# Antibody Fv variants against a bacterial endonuclease

Target, a bacterial endonuclease: MKEFIEKSNQAAAAYLNRRGYEIVEQPWEDDIDSPVSIVAQDEDALVFVSVAARRNSDSFPPEHVNQEELEGFAISWLKDNRDHADCAIRFDRIGLLLISPDRALIRHHVNAWGSCV

Starting Fv (heavy chain H: and light chain L:, each numbered sequentially): VH: QVQLVESGGGVVRPGRSLRLSCAASGFTISKSSTNWVRQAPGKGLEWVAYIYTDGKDKYYRDSVKGRFTISRDDSKNTLYLQMNSLRTEDTAVYYCARYSWLAISENEEHFAMNVWGLGTTVTVSS VL: DIVMTQSPLSLSVTPGEPASISCRSSQSLLVANEYNILDWYLQKPGHSPQLLIYLASNRLSGVPDRFSGSGSGTEYTLKISRVEAEDVGVYYCMQSLQYPLTFGQGTKLEIK

A model of the two together, with the target as the first chain:
């Protein structure tokens, strides 16, 4: 369970890097149950990313999230990271489906709850 | 710039051993899943073995299981195939190949085997 | 094991004419009601295989528009709208849904 979640979060971060994002922080490293797994910069936008994964399944993980929890995380994070306070804010979702050790599908939902802060 | 180069092929008698090497350049081999695929003379492609990025999860086709070992040396950026108890049916060109993430759409990706080496020839005959 | 069956095994085509290669799997390669875990490779004479199409229909960057893939479930087709001399070689379908990874027998494309 923990190893699977760690690998899934690592794969999501690698995906964001391949797409040109700068990884700012990975909150999952300190708290595996964090509602935001990755904080990243996409050009002028600061992106709070939630990650979900399934294995041995024929479908992607559910897309729904607790919006209040994610917004609360972002507010708290920005208070502690004031040098990012004037960035545009975006919330993204990454779903992973691991079919086998050599095959995975990544689905990225950009700007799921976008608002300017 | 991304390249795979196989070596270590040769002519050996049945029952002998041979180790193939696949040197990677332009990427870090531990960040990719890698395979050996072989092709007997005049025949089609046949998957042989696979090693996952963690270096621990390994899979083999049944006909080589117990005889062949796939491994990786991350400090040398090199994939290996140790082939023991070789048989005449193991005669083939051996390719190493790696997976990379390829776009399906703007926001979707899939692992696919898109980088192949040039091959190294193994001949097993008396 | 998933058996991949290609037809025809050999194809001779006049330049500029279309070509079509079929691949059938012994079980469905469809996942999430959307993705077909089927790739197409070309092996040109004297060369290693090269990926053309992944997930049944996605053309790898740099592959000409005359190549297209289609199909779902157990039936897949690779089409070349206008065959050129550089298209000569052996075409393979491969499933990567389950181990062992398995290839079709290959289809040799020649120019008349």
């Amino acid at each position: 369970m923990k190893e699977f979640i760690e690998k899934s979060n690592q794969a999501a971060a690698a995906y964001l890097n391949r797409r040109g994002y700068e990884i700012v922080e990975q909150p999952w490293e300190d708290d595996i149950d964090s509602p935001v797994s990755i904080v990243a910069q996409d050009e002028d936008a600061l992106v709070f990313v939630s990650v979900a994964a399934r294995r041995n399944s024929d479908s992607f993980p559910p897309e729904h999230v607790n919006q209040e929890e994610l917004e609360g995380f972002a507010i708290s994070w920005l208070k502690d990271n004031r040098d990012h306070a004037d960035c545009a804010i975006r919330f993204d979702r990454i779903g992973l489906l691991l079919i086998s050790p050599d095959r995975a599908l990544i689905r990225h939902h950009v700007n799921a709850w976008g608002s300017c802060v | 710039q991304v390249q795979l180069v196989e070596s270590g092929g040769g002519v050996v008698r049945p029952g002998r051993s041979l180790r193939l090497s696949c040197a990677a350049s332009g990427f870090t081999i531990s960040k990719s899943s890698t395979n050996w695929v072989r092709q007997a003379p005049g025949k089609g492609l046949e998957w042989v073995a696979y090693i996952y990025t963690d270096g621990k999860d390994k899979y083999y086709r049944d006909s080589v299981k117990g005889r062949f070992t796939i491994s990786r040396d991350d400090s040398k950026n090199t994939l290996y195939l140790q082939m023991n108890s070789l048989r005449t049916e193991d005669t083939a060109v051996y390719y190493c190949a790696r997976y990379s993430w390829l776009a399906i759409s703007e926001n979707e990706e899939h692992f696919a085997m898109n980088v192949w080496g040039l091959g190294t020839t193994v001949t097993v005959s008396s | 094991d998933i058996v991949m069956t290609q037809s025809p095994l050999s194809l001779s085509v006049t330049p500029g004419e279309p070509a079509s290669i079929s691949c059938r799997s012994s079980q469905s390669l469809l996942v999430a009601n959307e993705y077909n875990i089927l790739d197409w490779y070309l092996q040109k004479p004297g060369h290693s295989p090269q990926l053309l199409i992944y997930l049944a229909s996605n053309r790898l960057s740099g592959v000409p528009d005359r190549f297209s893939g289609s199909g779902s479930g157990t039936e897949y087709t690779l089409k070349i709208s206008r065959v050129e001399a550089e298209d000569v070689g052996v075409y393979y379908c491969m499933q990567s849904l389950q181990y062992p990874l398995t290839f079709g027998q290959g289809t040799k494309l020649e120019i008349k």

All structures and binding effects described here are computed, not measured.

## The heavy-chain loops and their light-chain partners

Trial 1 makes the substitution H:W101P in CDR-H3, and with it the binder is predicted to grip the target far better than the starting Fv. H:Trp101 lies against target Arg18, Ala104 and Ile106, whereas proline keeps only the Arg18 contact. Elsewhere, H:Tyr99 gains a hydrogen bond to target Arg103, but several polar contacts disappear. The contacts do not explain so large a gain, though proline may hold the loop in a favorable shape. This variant becomes the current lead.

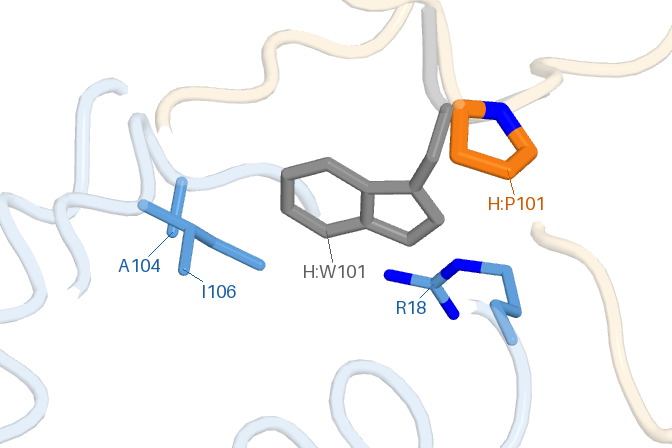
H:W101P beside target Arg18, Ala104 and Ile106, with the old side chain gray, the new one orange and target residues blue. Dashes in these pictures mark polar contacts in a single prediction; only those that persist from model to model count as bonds in the text.

With H:Y52S in place in trial 2, predicted binding stays level. In CDR-H2, H:Tyr52 rests against target Lys7 and Asp102, while the smaller serine only grazes Asp102. The backbone of neighboring H:Thr53 gains a hydrogen bond to that aspartate, which may offset the lost packing. The current lead is unchanged.

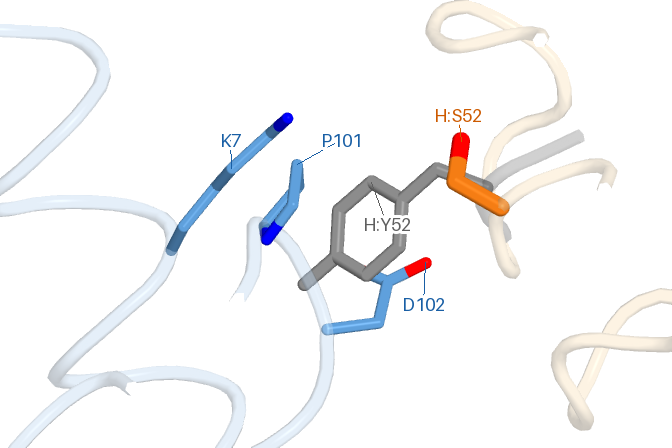
H:Y52S with target Lys7, Pro101 and Asp102.

If the binder undergoes H:N107R, as in trial 3, its complex is expected to form about as readily, so the substitution is not kept. Both residues at this CDR-H3 position touch target His108 and make a backbone-to-backbone hydrogen bond with it. Arginine also reaches target Val110, to no apparent benefit.

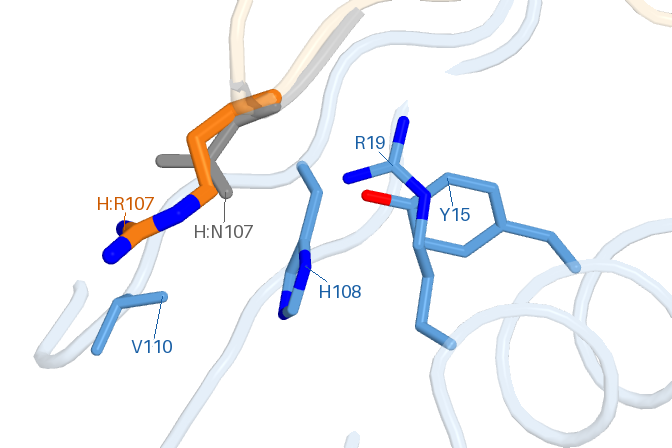
H:N107R with target Tyr15, Arg19, His108 and Val110.

Trial 4 combines H:Y52S with L:L55T, and this variant's affinity is estimated to be higher than that of the current lead. Serine again gives up the ring's packing as H:Thr53 bonds to target Asp102. In CDR-L2, L:Leu55 only brushes target Leu105, and threonine makes no lasting contact. Meanwhile, H:Asp57 settles against target Pro101, and H:Glu108 trades its salt bridge with target Arg107 for a backbone hydrogen bond to target Arg19. Since H:Y52S alone is neutral, L:L55T appears to help indirectly, either by itself or together with the serine. Both are carried forward.

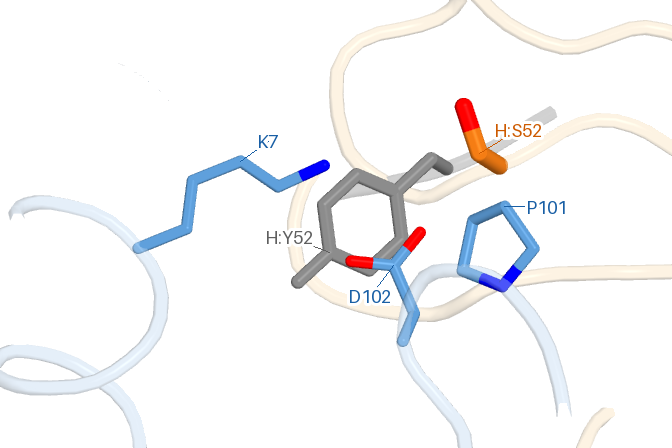
H:Y52S, from the paired substitutions, with target Lys7, Pro101 and Asp102.

## Around target Arg103 and Leu105

With L:I37W, in trial 5, the modelled grip on the target is far worse. L:Ile37 in CDR-L1 sits against target Leu105, and tryptophan spreads onto Ile99 and Arg103 as well. However, H:His110 loses its contact with target Ile99 and its hydrogen bond to the target Ala104 backbone, and H:Phe111 leaves target Arg103. The bulky indole probably crowds CDR-H3 away from this strand. The substitution is dropped.

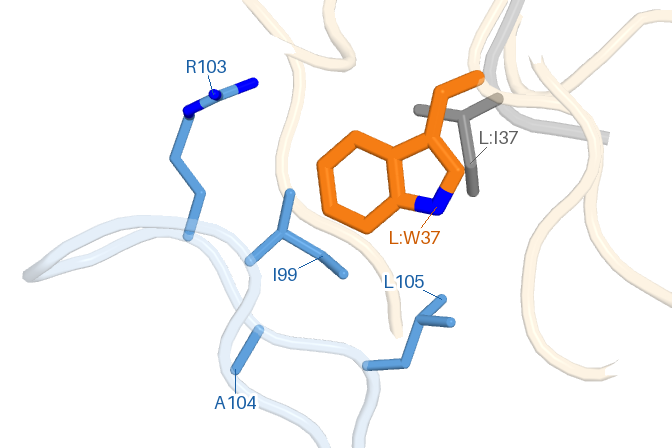
L:I37W with target Ile99, Arg103, Ala104 and Leu105.

Trial 6 puts L:S96D in place, and computed binding holds steady. L:Ser96 in CDR-L3 hydrogen-bonds to target Arg103 through both backbone and side chain. Aspartate keeps the backbone bond and forms a salt bridge, while L:Tyr99 gains a hydrogen bond to the same arginine. The cost of stripping water from the carboxylate may cancel these gains. The current lead keeps serine.

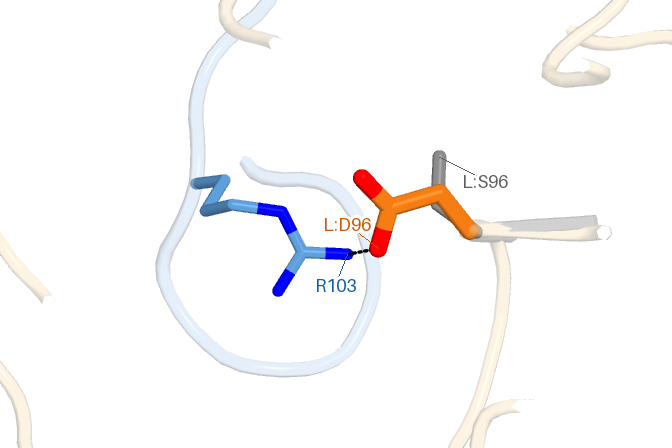
L:S96D with target Arg103.

After H:I104M in trial 7, the complex is predicted to form as readily as before. Isoleucine and methionine both merely skim target Leu105, so this CDR-H3 side chain probably contributes little directly. L:Ser96 loses its side-chain hydrogen bond to target Arg103 without evident cost. Isoleucine stays.

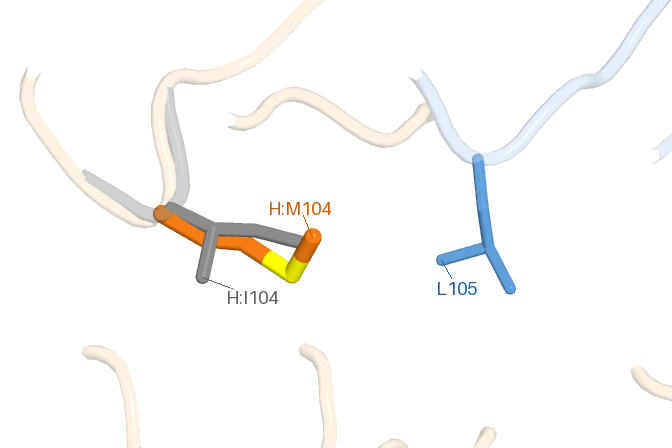
H:I104M with target Leu105.

The affinity of the L:Y35L variant, trial 8, is estimated to be far lower than that of the current lead. L:Tyr35 in CDR-L1 nestles against target Phe60 and Leu105 and hydrogen-bonds to target Arg107. Leucine preserves the hydrophobic contacts but has no hydroxyl for that bond. H:His110 also loses its hold on target Ile99 and Ala104, suggesting that the tyrosine both binds the target and helps seat CDR-H3. Tyrosine is retained.

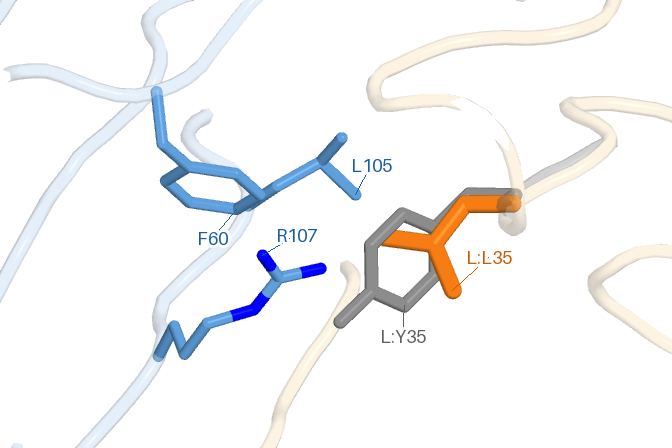
L:Y35L with target Phe60, Leu105 and Arg107.

## The target's loops, helix and strand edge

With H:T53N in trial 9, the binder is expected to grip about the same. H:Thr53 in CDR-H2 hydrogen-bonds to target Asp102 through its backbone and its hydroxyl. Asparagine keeps the backbone bond and leans against the aspartate, which picks up a possibly compensating hydrogen bond from H:Ser33. The current lead stands.

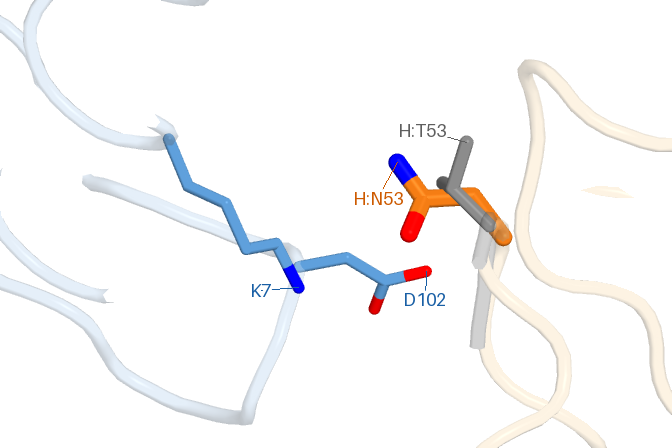
H:T53N with target Lys7 and Asp102.

With H:E109L and L:A32G both in place in trial 10, predicted binding falls sharply. H:Glu109 in CDR-H3 forms salt bridges with Arg18 and Arg19 on the target helix, touches target Tyr15 and Ile106, and pairs with the Ile106 backbone. L:Ala32 in CDR-L1 bonds through its backbone to target Asp58 and contacts target Phe60. The variant cannot be placed reliably on the target, so its contacts are unknown. Leucine removes a complementary charge and glycine may loosen CDR-L1, but their effects cannot be separated. Neither is kept.

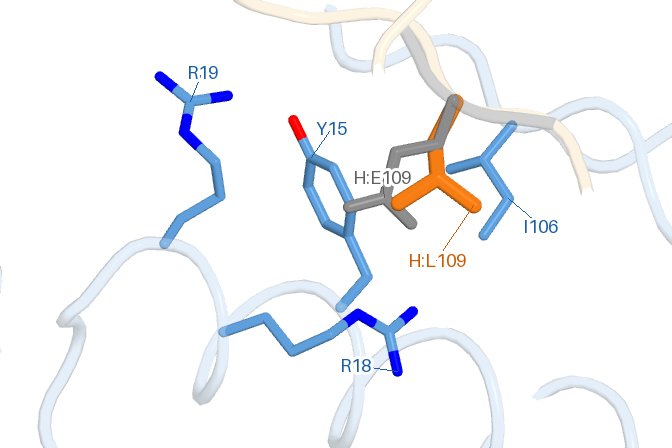
H:E109L with target Tyr15, Arg18, Arg19 and Ile106.

If the binder takes H:N107Q, as in trial 11, the modelled complex forms about as readily. Glutamine preserves asparagine's backbone pairing and packing with target His108 and adds contact with target Val110. As with arginine, the extra reach seems unimportant, and asparagine remains.

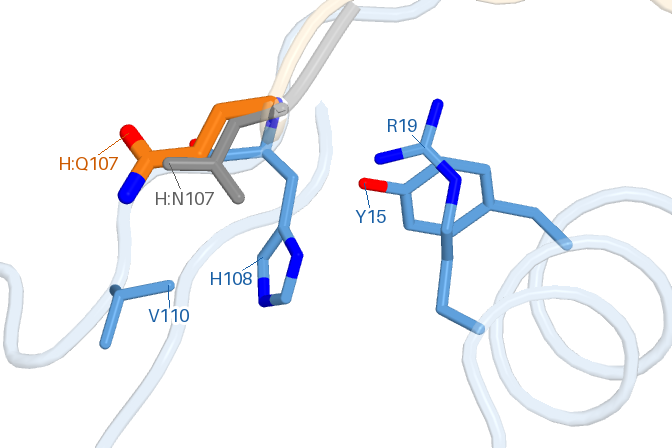
H:N107Q with target Tyr15, Arg19, His108 and Val110.

In trial 12, the H:F111S variant's estimated affinity is higher than that of the current lead. H:Phe111 in CDR-H3 presses against target Arg103, which serine hardly reaches, and adjacent H:His110 now hydrogen-bonds to that arginine. Removing the ring may give the charged group room to find a polar partner. This variant becomes the current lead.

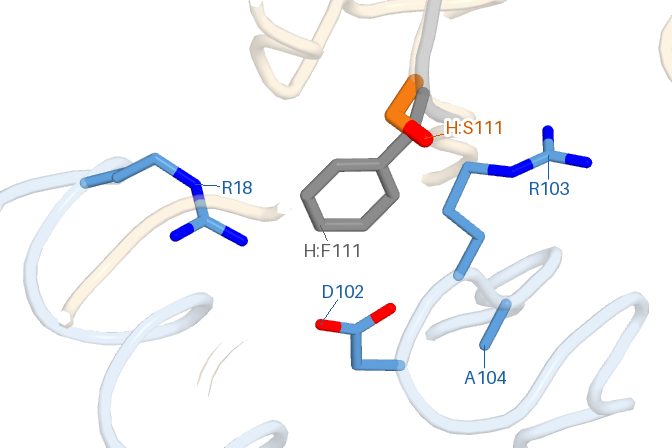
H:F111S with target Arg18, Asp102, Arg103 and Ala104.

With H:Y99Q and H:E109Y together in trial 13, the binder is predicted to grip far worse. In the current lead's CDR-H3, H:Tyr99 lies against target Arg103, and H:Glu109 pairs with target Arg18 and Arg19. No trustworthy arrangement emerges for the new complex. Tyrosine cannot replace the glutamate's salt bridges, a plausible cause, although losing the H:Tyr99 ring may also matter. Both substitutions are discarded.

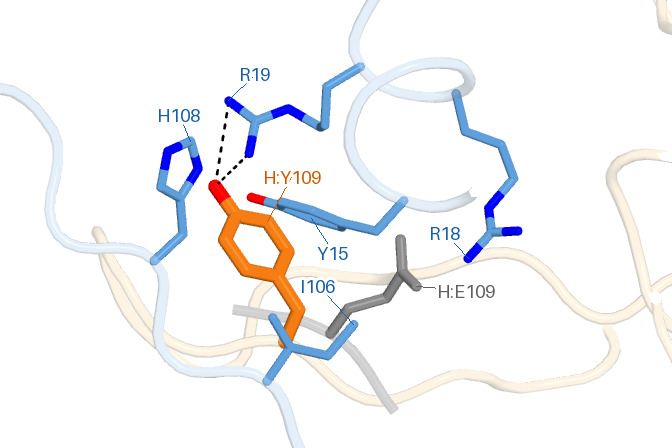
H:E109Y with target Tyr15, Arg18, Arg19, Ile106 and His108.

Trial 14 introduces H:T53I, and modelled binding stays level. Isoleucine loses threonine's hydroxyl bond to target Asp102 but keeps the backbone bond and the packing. Together with H:T53N, this suggests that the hydroxyl is dispensable. The current lead keeps threonine.

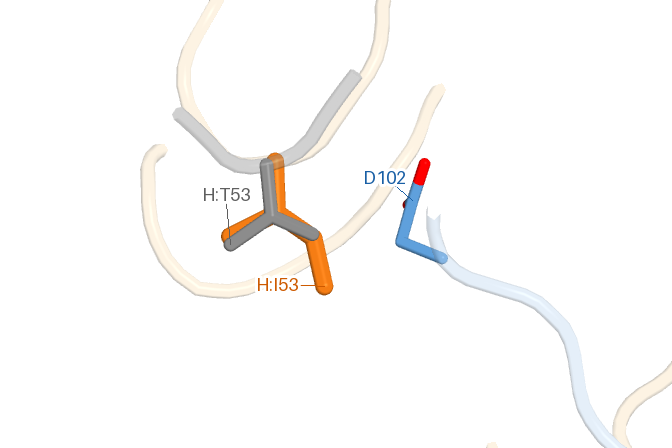
H:T53I with target Asp102.

When the binder undergoes L:A32K in trial 15, its complex is expected to form less readily. Alanine's backbone bonds to target Asp58 and its contact with target Phe60 disappear. Lysine instead hydrogen-bonds to the target Ser57 backbone and lies along Asp58 and Ser59, while H:His110 loses its bond to target Arg103. The long side chain probably disturbs the close fit between CDR-L1 and this target loop. Alanine stays.

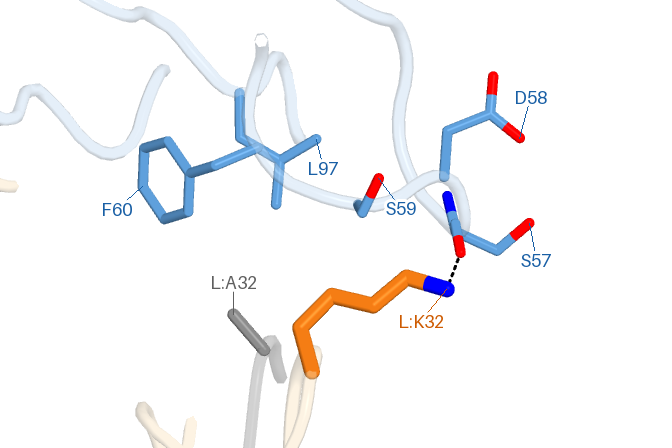
L:A32K with target Ser57, Asp58, Ser59, Phe60 and Leu97.

The H:N107Y variant of trial 16 has an estimated affinity close to that of the current lead and is not adopted. Tyrosine retains the backbone bond and packing with target His108 and reaches target Val110. Chemically diverse residues fare alike here, which points to the backbone as the part that matters.

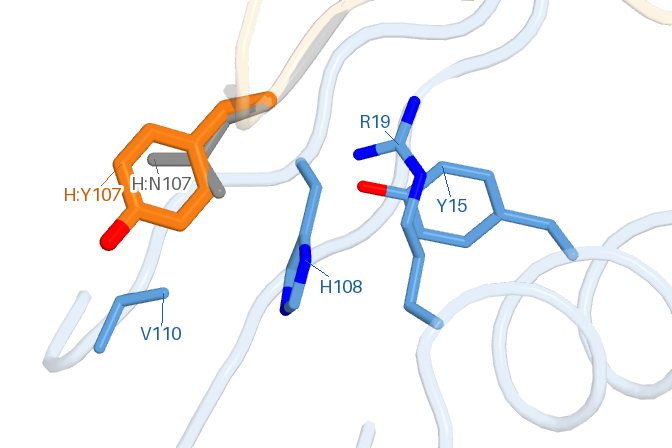
H:N107Y with target Tyr15, Arg19, His108 and Val110.

## The whole interface

The best design overall comes from trial 12 and carries H:Y52S, H:W101P, H:F111S and L:L55T. Its interface is modelled with confidence, and it is predicted to bind far better than the starting Fv.

Final Fv: VH: QVQLVESGGGVVRPGRSLRLSCAASGFTISKSSTNWVRQAPGKGLEWVAYISTDGKDKYYRDSVKGRFTISRDDSKNTLYLQMNSLRTEDTAVYYCARYSPLAISENEEHSAMNVWGLGTTVTVSS VL: DIVMTQSPLSLSVTPGEPASISCRSSQSLLVANEYNILDWYLQKPGHSPQLLIYTASNRLSGVPDRFSGSGSGTEYTLKISRVEAEDVGVYYCMQSLQYPLTFGQGTKLEIK

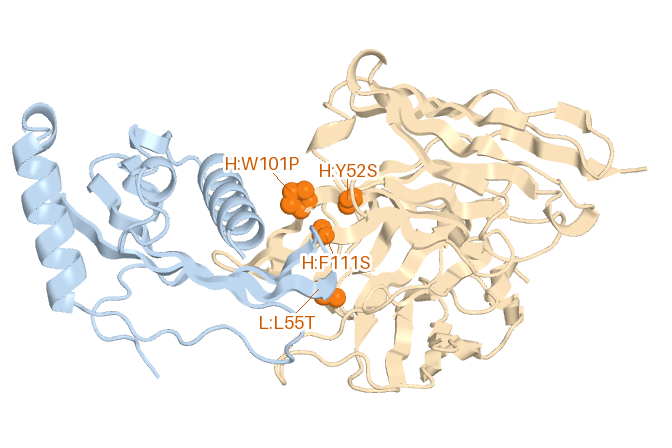
The final complex, with the target pale blue, the binder pale orange and side chains that differ from the start as orange spheres.

The predictions favor a CDR-H3 that pairs its backbone with target Ile106 and His108 and offers an acidic side chain, H:Glu109, to target Arg18 and Arg19. Both variants lacking that glutamate fare far worse, although each carries another substitution. Proline is preferred to tryptophan at H:101, and serine to phenylalanine at H:111, beside the hydrogen bonds from H:His110 to target Arg103 and Ala104. Serine at H:52 is favored in combination with threonine at L:55, while H:53 and H:107 bond through their backbones and tolerate every side chain tried.

In CDR-L1, the predictions favor a small alanine at L:32 against target Asp58 and Phe60, a tyrosine at L:35 that joins hydrophobic packing to a hydrogen bond with target Arg107, and a moderately sized aliphatic residue at L:37 against target Leu105. They argue against added bulk at L:32 or L:37, leucine at L:35 and, more tentatively, removing the charge at H:109.